# Designing a minibinder against a Planctomycetaceae ACT domain

The target is an ACT domain-containing protein from Planctomycetaceae. The binding site consists mostly of strands and adjoining loops, with a hydrophobic centre and charged residues around it.

Target sequence: MQVDIQRQLSIAIENQPGRLGQVGRLLAGRNIHIRAFSVIDNVEQGMVRLVTDNPTATREALTGAGLPVVEAEVVVLEMTDGVGNLATVGEALAKADINIEYAYASTAERGRPAMLILKTAYPAATRDALAQTQELS

Starting binder, 64 residues: REEREFREDLDEELADIDEYYERNDGSDRGRRLARFLLKEAYDAYRKLSPELRARIEELLRRFQ

The predicted pose of the binder on its target:
């Protein structure tokens, strides 16, 4: 299991058909791989949170297309076996008194493990707490 | 990110949010989008610097 701090980019998109696909095509056209994403929806707009393999290029592509972005640090946890891992992560962070503000995941791909993305107020402490936990495998 | 880098990033992000709002003629829709992104920025930056937190709070009041 590996745990790292990575850069997340957030954008707002219109709640209309095709808008998420347009973001996907924009990034694909620049050879940027989306490692994980999450959509938070409201009536008119969605917030899209993106973790990619090239956050600098992602930021440039999104801003160049006229999309305001917000960058944040997130903790990315690679999980090799899925059963029980969320409970283990939650218990480790509760023991460290770290609140998870939000989380999202990616599915495993061929040759790549599933990932859990965690937003906390204390990314370094979160990384350290999870790296020290031997129950995560 | 180093402190200088995330300050520069936030400056750019806030300027872009404000510019997007102005392009949408200050509409209710534009105001809600600006607030949506400003709340995301608040969560991202509030623990990094009291100064950056205060800047975002001022803009949130502006876009109520």
């Amino acid at each position: 299991m590996q745990v790292d701090i990575q850069r997340q980019l957030s954008i707002a998109i219109e709640n209309q058909p095709g808008r998420l696909g347009q973001v996907g095509r924009l990034l694909a056209g620049r050879n940027i791989h989306i490692r994980a994403f999450s959509v938070i929806d409201n009536v008119e707009q969605g917030m899209v949170r993106l973790v990619t393999d090239n956050p600098t290029a992602t930021r440039e592509a999104l801003t160049g297309a006229g999309l305001p972005v917000v960058e944040a640090e997130v903790v990315v946890l690679e999980m090799t076996d899925g059963v029980g891992n969320l409970a283990t992560v939650g218990e480790a962070l509760a023991k460290a008194d770290i609140n998870i503000e939000y989380a999202y995941a990616s599915t495993a791909e061929r040759g790549r493990p599933a990932m859990l993305i965690l937003k906390t107020a204390y990314p370094a402490a979160t990384r350290d707490a999870l790296a020290q936990t031997q129950e995560l495998s | 990110r180093e402190e200088r880098e995330f300050r520069e990033d936030l400056d750019e992000e806030l300027a872009d949010i404000d510019e997007y709002y102005e392009r949408n003629d200050g509409s209710d829709r534009g105001r809600r989008l600006a607030r949506f992104l400003l709340k995301e920025a608040y969560d991202a930056y509030r623990k990094l610097s009291p100064e950056l937190r205060a800047r975002i709070e001022e803009l949130l009041r502006r876009f109520q």

The binder's first helix lies along target R59 and P68 to E71. Its second crosses target A12, M47 and V70 and reaches E101 and Y122. All structures and outcomes here are computed predictions, untested by experiment.

Each variant is built from and compared with the incumbent, the best design so far. Replacements are always in the binder.

## 1. D16E and Y20R

This pair is predicted to impair binding greatly. Binder D16 rests against target P68, whereas E16 only grazes it. R20 keeps the tyrosine's contact with P68 and adds a hydrogen bond to the target's G66 backbone, but binder D9 loses its packing and backbone hydrogen bond with target R59. Long, charged side chains may suit the proline surface poorly.

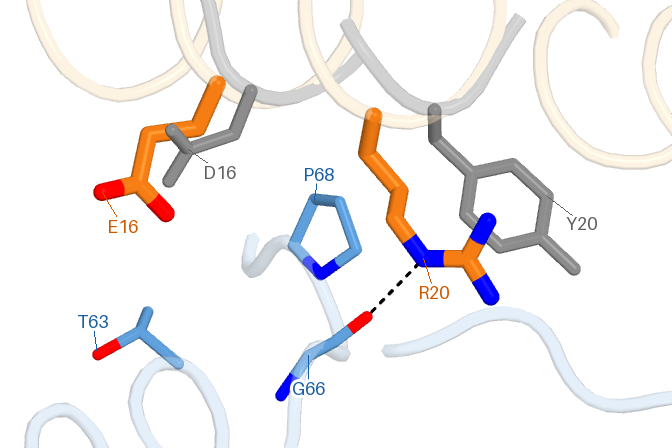
Y20R and D16E beside target T63, G66 and P68, with old side chains in gray, new ones in orange and target residues in blue. Each close-up shows one of several predicted models, with close polar atoms joined by dashes; the discussion ignores those that don't recur across predictions.

## 2. R29Y and E40F

The variant is a far poorer predicted binder, and it cannot be placed reliably on the target. In the incumbent, R29 makes a backbone hydrogen bond with target Q45, while E40 hydrogen-bonds to target S10 and forms a salt bridge with R49. Phenylalanine can make neither of E40's bonds, a plausible cause, although R29Y may contribute.

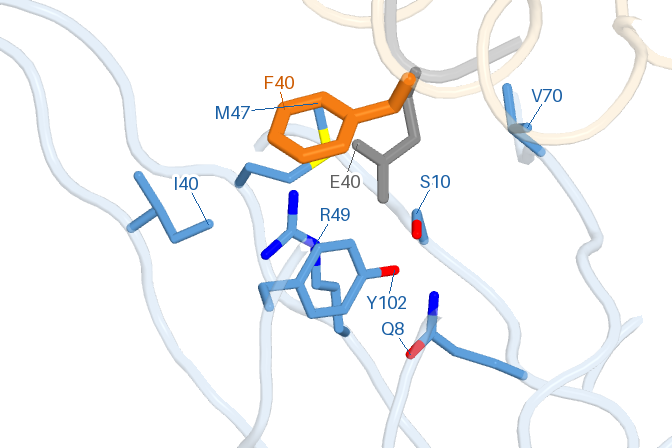
E40F, laid onto the incumbent's pose, with target S10, M47, R49 and V70.

## 3. D16Y and F36V

Predicted binding falls sharply with these replacements. Y16 extends the contact with target P68 to L67 and hydrogen-bonds to the G66 backbone, and V36 still touches target M47. However, binder E12 loses its salt bridge and D9 its backbone hydrogen bond, both with target R59. The bulkier residue 16 may displace the first helix, or valine may cover M47 less well.

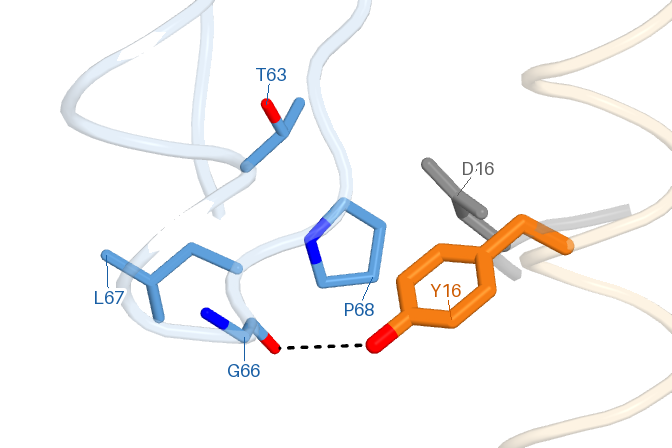
D16Y beside target T63, G66, L67 and P68.

## 4. L37I and D43L

Together these are predicted to improve binding, and the variant becomes the incumbent. I37 keeps leucine's contacts with target I11, M47 and V70 while giving up A12 and P68. Binder D43 sits near the similarly charged target E101. L43 removes that pairing, lies against target Y102 and keeps the backbone hydrogen bond with K119. Trading repulsion for hydrophobic contact is a likely benefit, though neither replacement is tested alone.

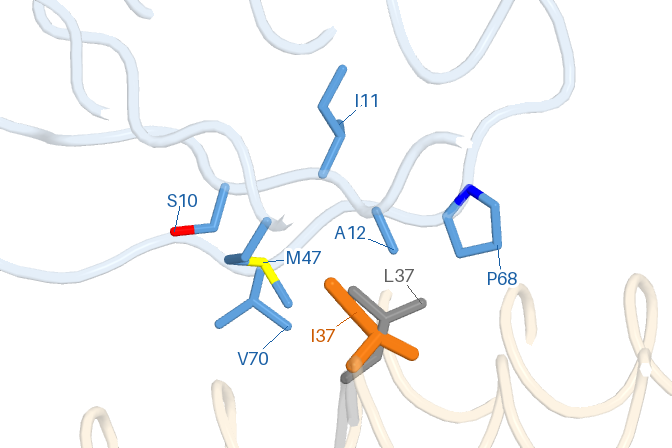
L37I with target S10, I11, A12, M47, P68 and V70.

## 5. A41M, L43F, A44S and R46N

This set is predicted to impair binding severely, leaving the binder's position uncertain. The incumbent's small A41 and A44 sit against target V70 and A72, L43 meets Y102, and R46 pairs with E101. Crowding from the larger residues and loss of the salt bridge are both possible causes.

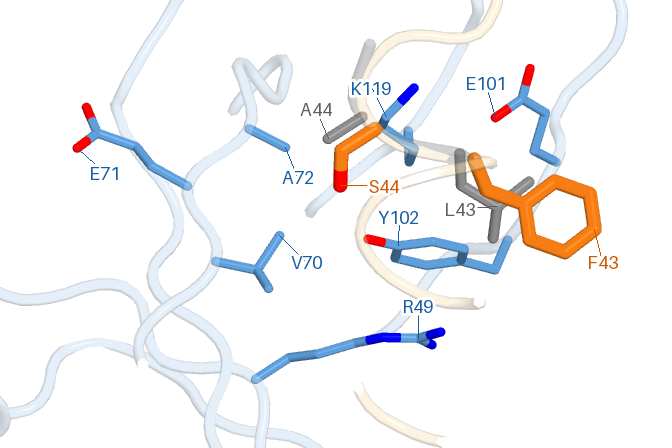
L43F and A44S near target V70, A72, E101, Y102 and K119.

## 6. E13K and E40H

The result is a much poorer predicted binder, with no dependable docked arrangement. Binder E13 and E40 form salt bridges with target R59 and R49, respectively. Lysine would bring a positive charge toward R59, and histidine lacks the negative charge that complements R49, so the variant probably forfeits both anchors.

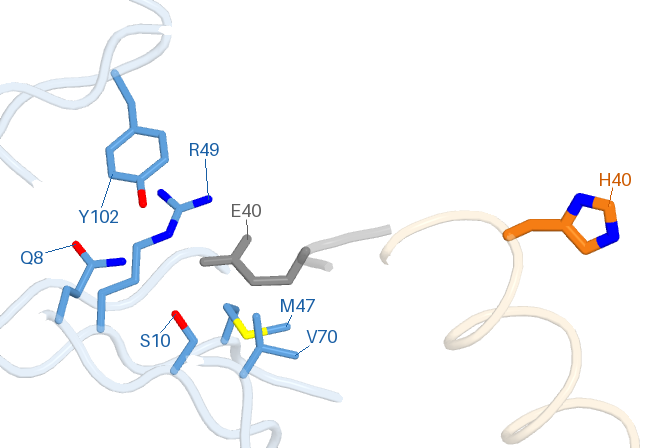
E40H, overlaid on the incumbent's pose, with target S10, M47, R49 and Y102.

## 7. R32K and Y45F

These conservative replacements are predicted to impair binding greatly. K32 retains arginine's salt bridge to target E44 and adds a backbone hydrogen bond with Q45. F45 settles against target V70, which the tyrosine only brushes. Elsewhere, binder E12 loses its salt bridge to target R59, but the contacts do not explain so large a decline.

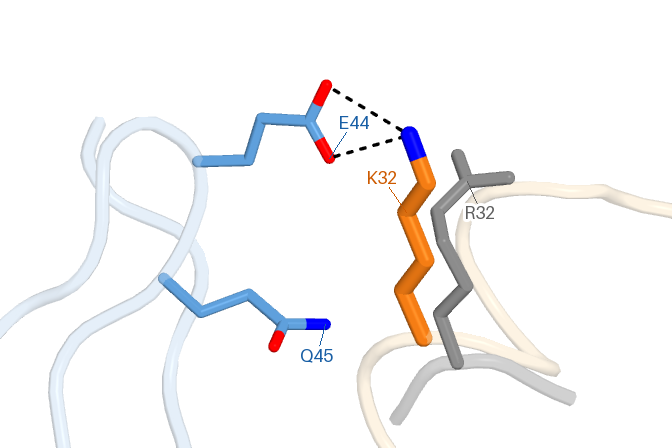
R32K beside target E44 and Q45.

## 8. D9Q and F36Y

This variant is a better predicted binder and takes over as the incumbent. Binder D9 contacts target R59 but also lies near the negative E71. Neutral Q9 rests against E71 instead. Y36 keeps phenylalanine's packing on target N42, Q45, G46 and M47 and adds hydrogen bonds to the backbone of I40 and M47. Either change could account for the gain, which comes even though binder E12 loses its salt bridge to target R59.

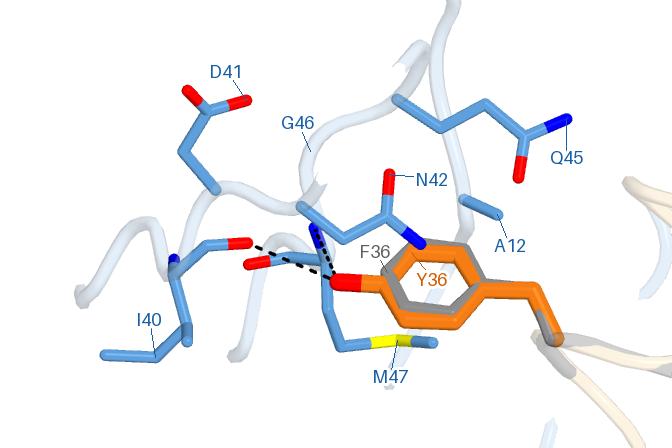
F36Y among target I40, N42, Q45, G46 and M47.

## 9. R32K, L33K, A41V and K47M

The combination is predicted to impair binding. Here K32 touches target E44 without arginine's salt bridge, and K33 keeps leucine's contact with target Q45 but loses A12. V41 still meets target V70, and M47 of the binder reaches target Y122 as well as A121. The lost charge pair and hydrophobic contact may outweigh that addition.

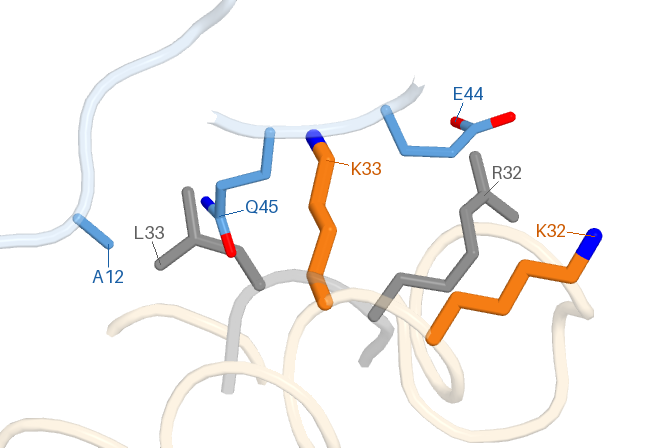
L33K and R32K beside target A12, E44 and Q45.

## 10. K47H and I56V

Predicted binding is essentially unchanged, so the incumbent stays. H47 leans on target A121 as lysine does, and binder position 56, in the third helix, makes no lasting target contact with either side chain. Both positions appear to tolerate these replacements.

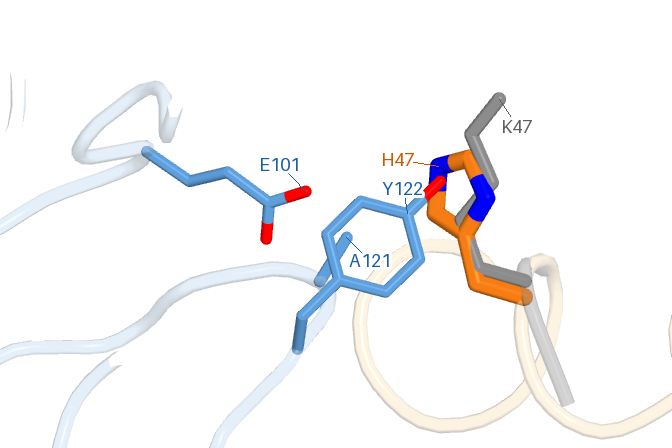
K47H near target E101, A121 and Y122.

## 11. R1H and E13H

The pair makes a far poorer predicted binder. H1 loses arginine's salt bridge to target E71. H13 hydrogen-bonds to target R59 but gives up glutamate's salt bridge, its packing on V69 and V70, and its hydrogen bond to the E71 backbone. A new salt bridge from binder D16 to target R59 apparently does not compensate.

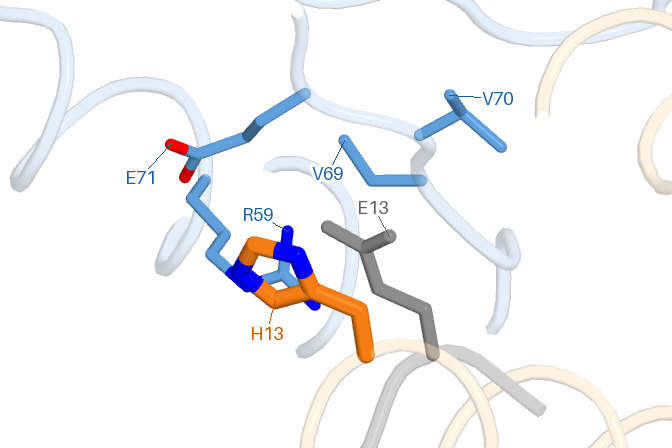
E13H with target R59, V69, V70 and E71.

## 12. D16G, Y20F, E22R and L59R

These replacements are predicted to improve binding, and all pass into the new incumbent. G16, like the aspartate in the previous incumbent, scarcely reaches target P68, while F20 preserves tyrosine's contact with it. Binder positions 22 and 59 have no steady contact with the target before or after. Binder E12 regains its salt bridge to target R59, which may help, but the contacts do not single out a responsible replacement.

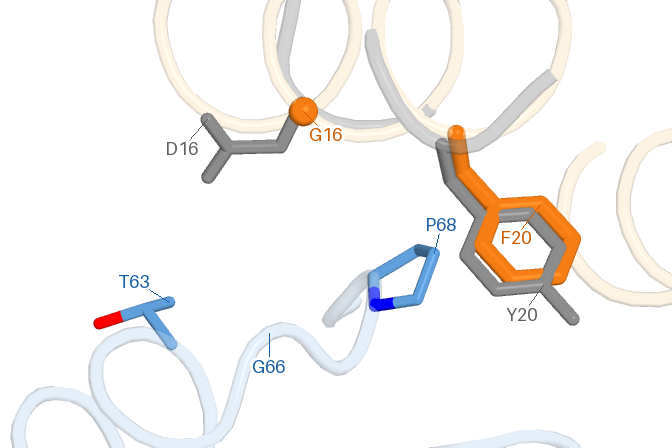
Y20F and D16G beside target T63, G66 and P68.

## 13. L33W and R46Y

The variant is about as good a predicted binder as the incumbent and is not kept. W33 covers target A12 and Q45 but loses leucine's contact with E14. Y46 exchanges the salt bridge to target E101 for a hydrogen bond and packing on E101 and A121. These gains and losses may roughly cancel.

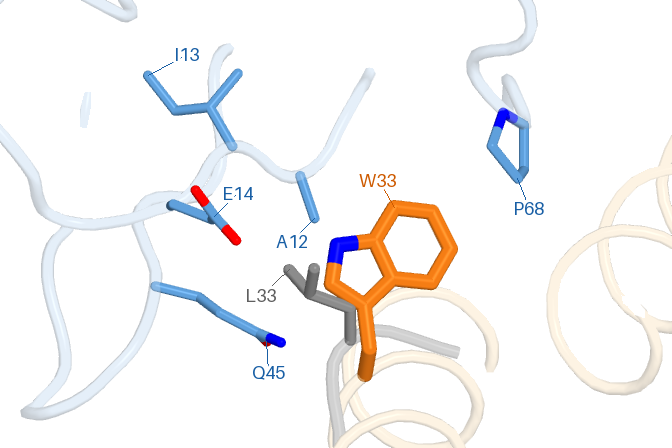
L33W near target A12, E14 and Q45.

## 14. F20Y and R62E

These leave predicted binding about level, and the incumbent remains. Either aromatic ring at binder position 20 lies against target P68, and binder position 62 has no persistent target contact with either charge. This suggests that removing the hydroxyl is not the main source of the gain in variant 12.

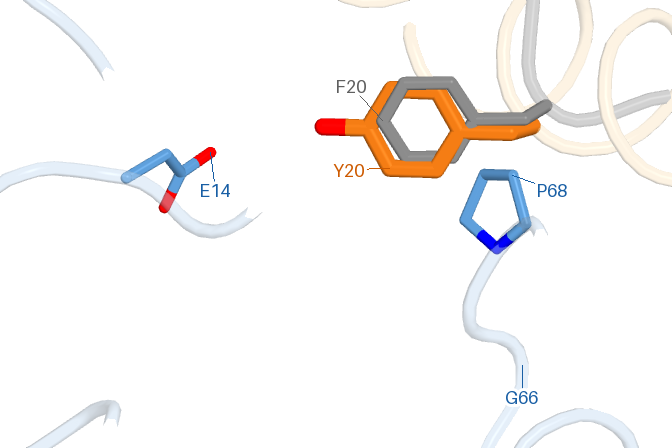
F20Y beside target E14, G66 and P68.

## 15. I37F and Y45H

A large drop in predicted binding follows this pair. F37 keeps isoleucine's contacts and adds target A12, P68 and V69, while H45 loses tyrosine's faint contact with target V70 and E71. Binder E13 no longer packs against target R59, nor binder F6 against target E73. The larger ring may wedge the first helix out of place despite touching more of the target, though Y45H could also be responsible.

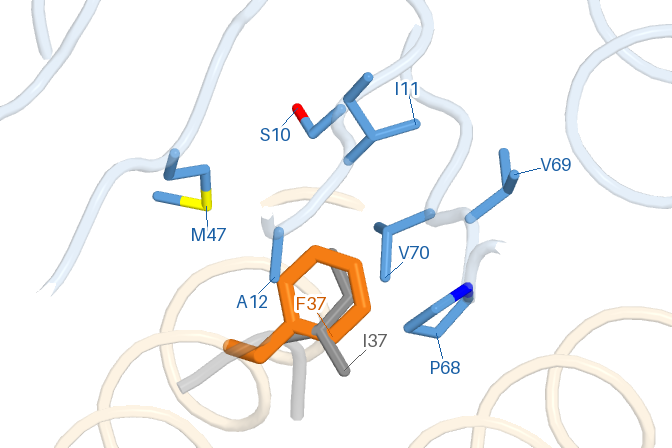
I37F among target S10, I11, A12, M47 and P68 to V70.

## 16. R32H and Y36L

Predicted binding barely moves, and the variant is not carried forward. H32 rests against target Q45 without arginine's salt bridge to E44. L36 still covers target G46 and M47 but loses tyrosine's hydrogen bond to the I40 backbone and its contacts with N42 and Q45. Binder E40 gains a hydrogen bond to target Y102. The lost polar bonds therefore seem dispensable in this setting.

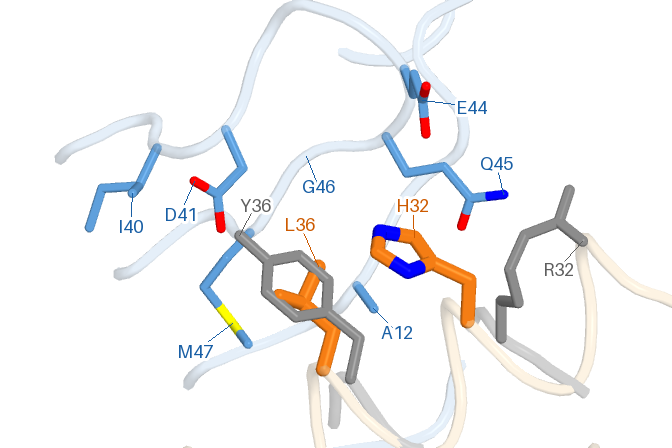
Y36L and R32H near target I40, E44, Q45, G46 and M47.

## 17. E13F, Y36G, E40Y and K47W

This set is predicted to impair binding greatly. F13 lies against target P68 to V70 but loses the salt bridge to R59. Y40 hydrogen-bonds to target S10 and R49 but cannot supply glutamate's charge. G36 hardly reaches target Q45 and M47, and W47 loses lysine's contact with target A121. Losing both acidic anchors and the cover over target M47 probably outweighs the new aromatic contacts.

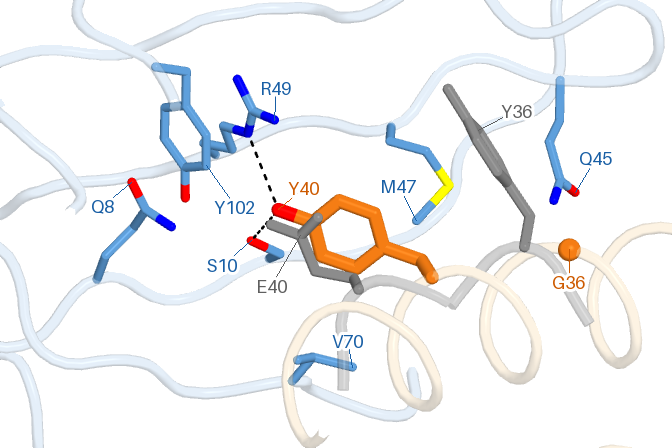
E40Y and Y36G with target S10, Q45, M47, R49 and Y102.

## What this target wants from a binder

The best design is variant 12, which carries D9Q, D16G, Y20F, E22R, F36Y, L37I, D43L and L59R. It is a far better predicted binder than the starting design, and its interface is modelled with confidence.

Final sequence: REEREFREQLDEELAGIDEFYRRNDGSDRGRRLARYILKEAYLAYRKLSPELRARIEERLRRFQ

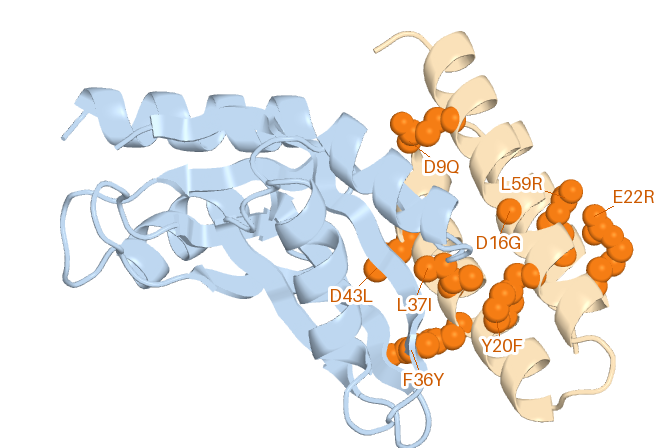
The whole final complex, with the target in pale blue, the binder in pale orange and side chains that differ from the start as orange spheres.

Every variant combines replacements, so preferences at single positions are inferences. The predictions most consistently favor glutamate at binder positions 13 and 40, facing target R59 and R49. Every variant that replaces either is a much poorer predicted binder.

Between these anchors, they favor hydrophobic cover over target I11, M47 and V70: isoleucine at binder position 37, and tyrosine or leucine at 36. Small residues at binder positions 41 and 44 fit against target V70 and A72, and phenylalanine or tyrosine at 20 suits target P68. Near target E71 and E101, neutral Q9 and L43 appear preferable to aspartates. Binder positions 32, 33, 46 and 47 accept some variation.

The predictions weigh against enlarging binder positions 16, 37 or 41, shrinking 36 to valine or glycine, and putting lysine at 33. Both replacements of binder Y45 also occur in much poorer predicted binders, so it is safer kept. Above all, they favor preserving the two glutamate salt bridges over adding bulk for extra contact.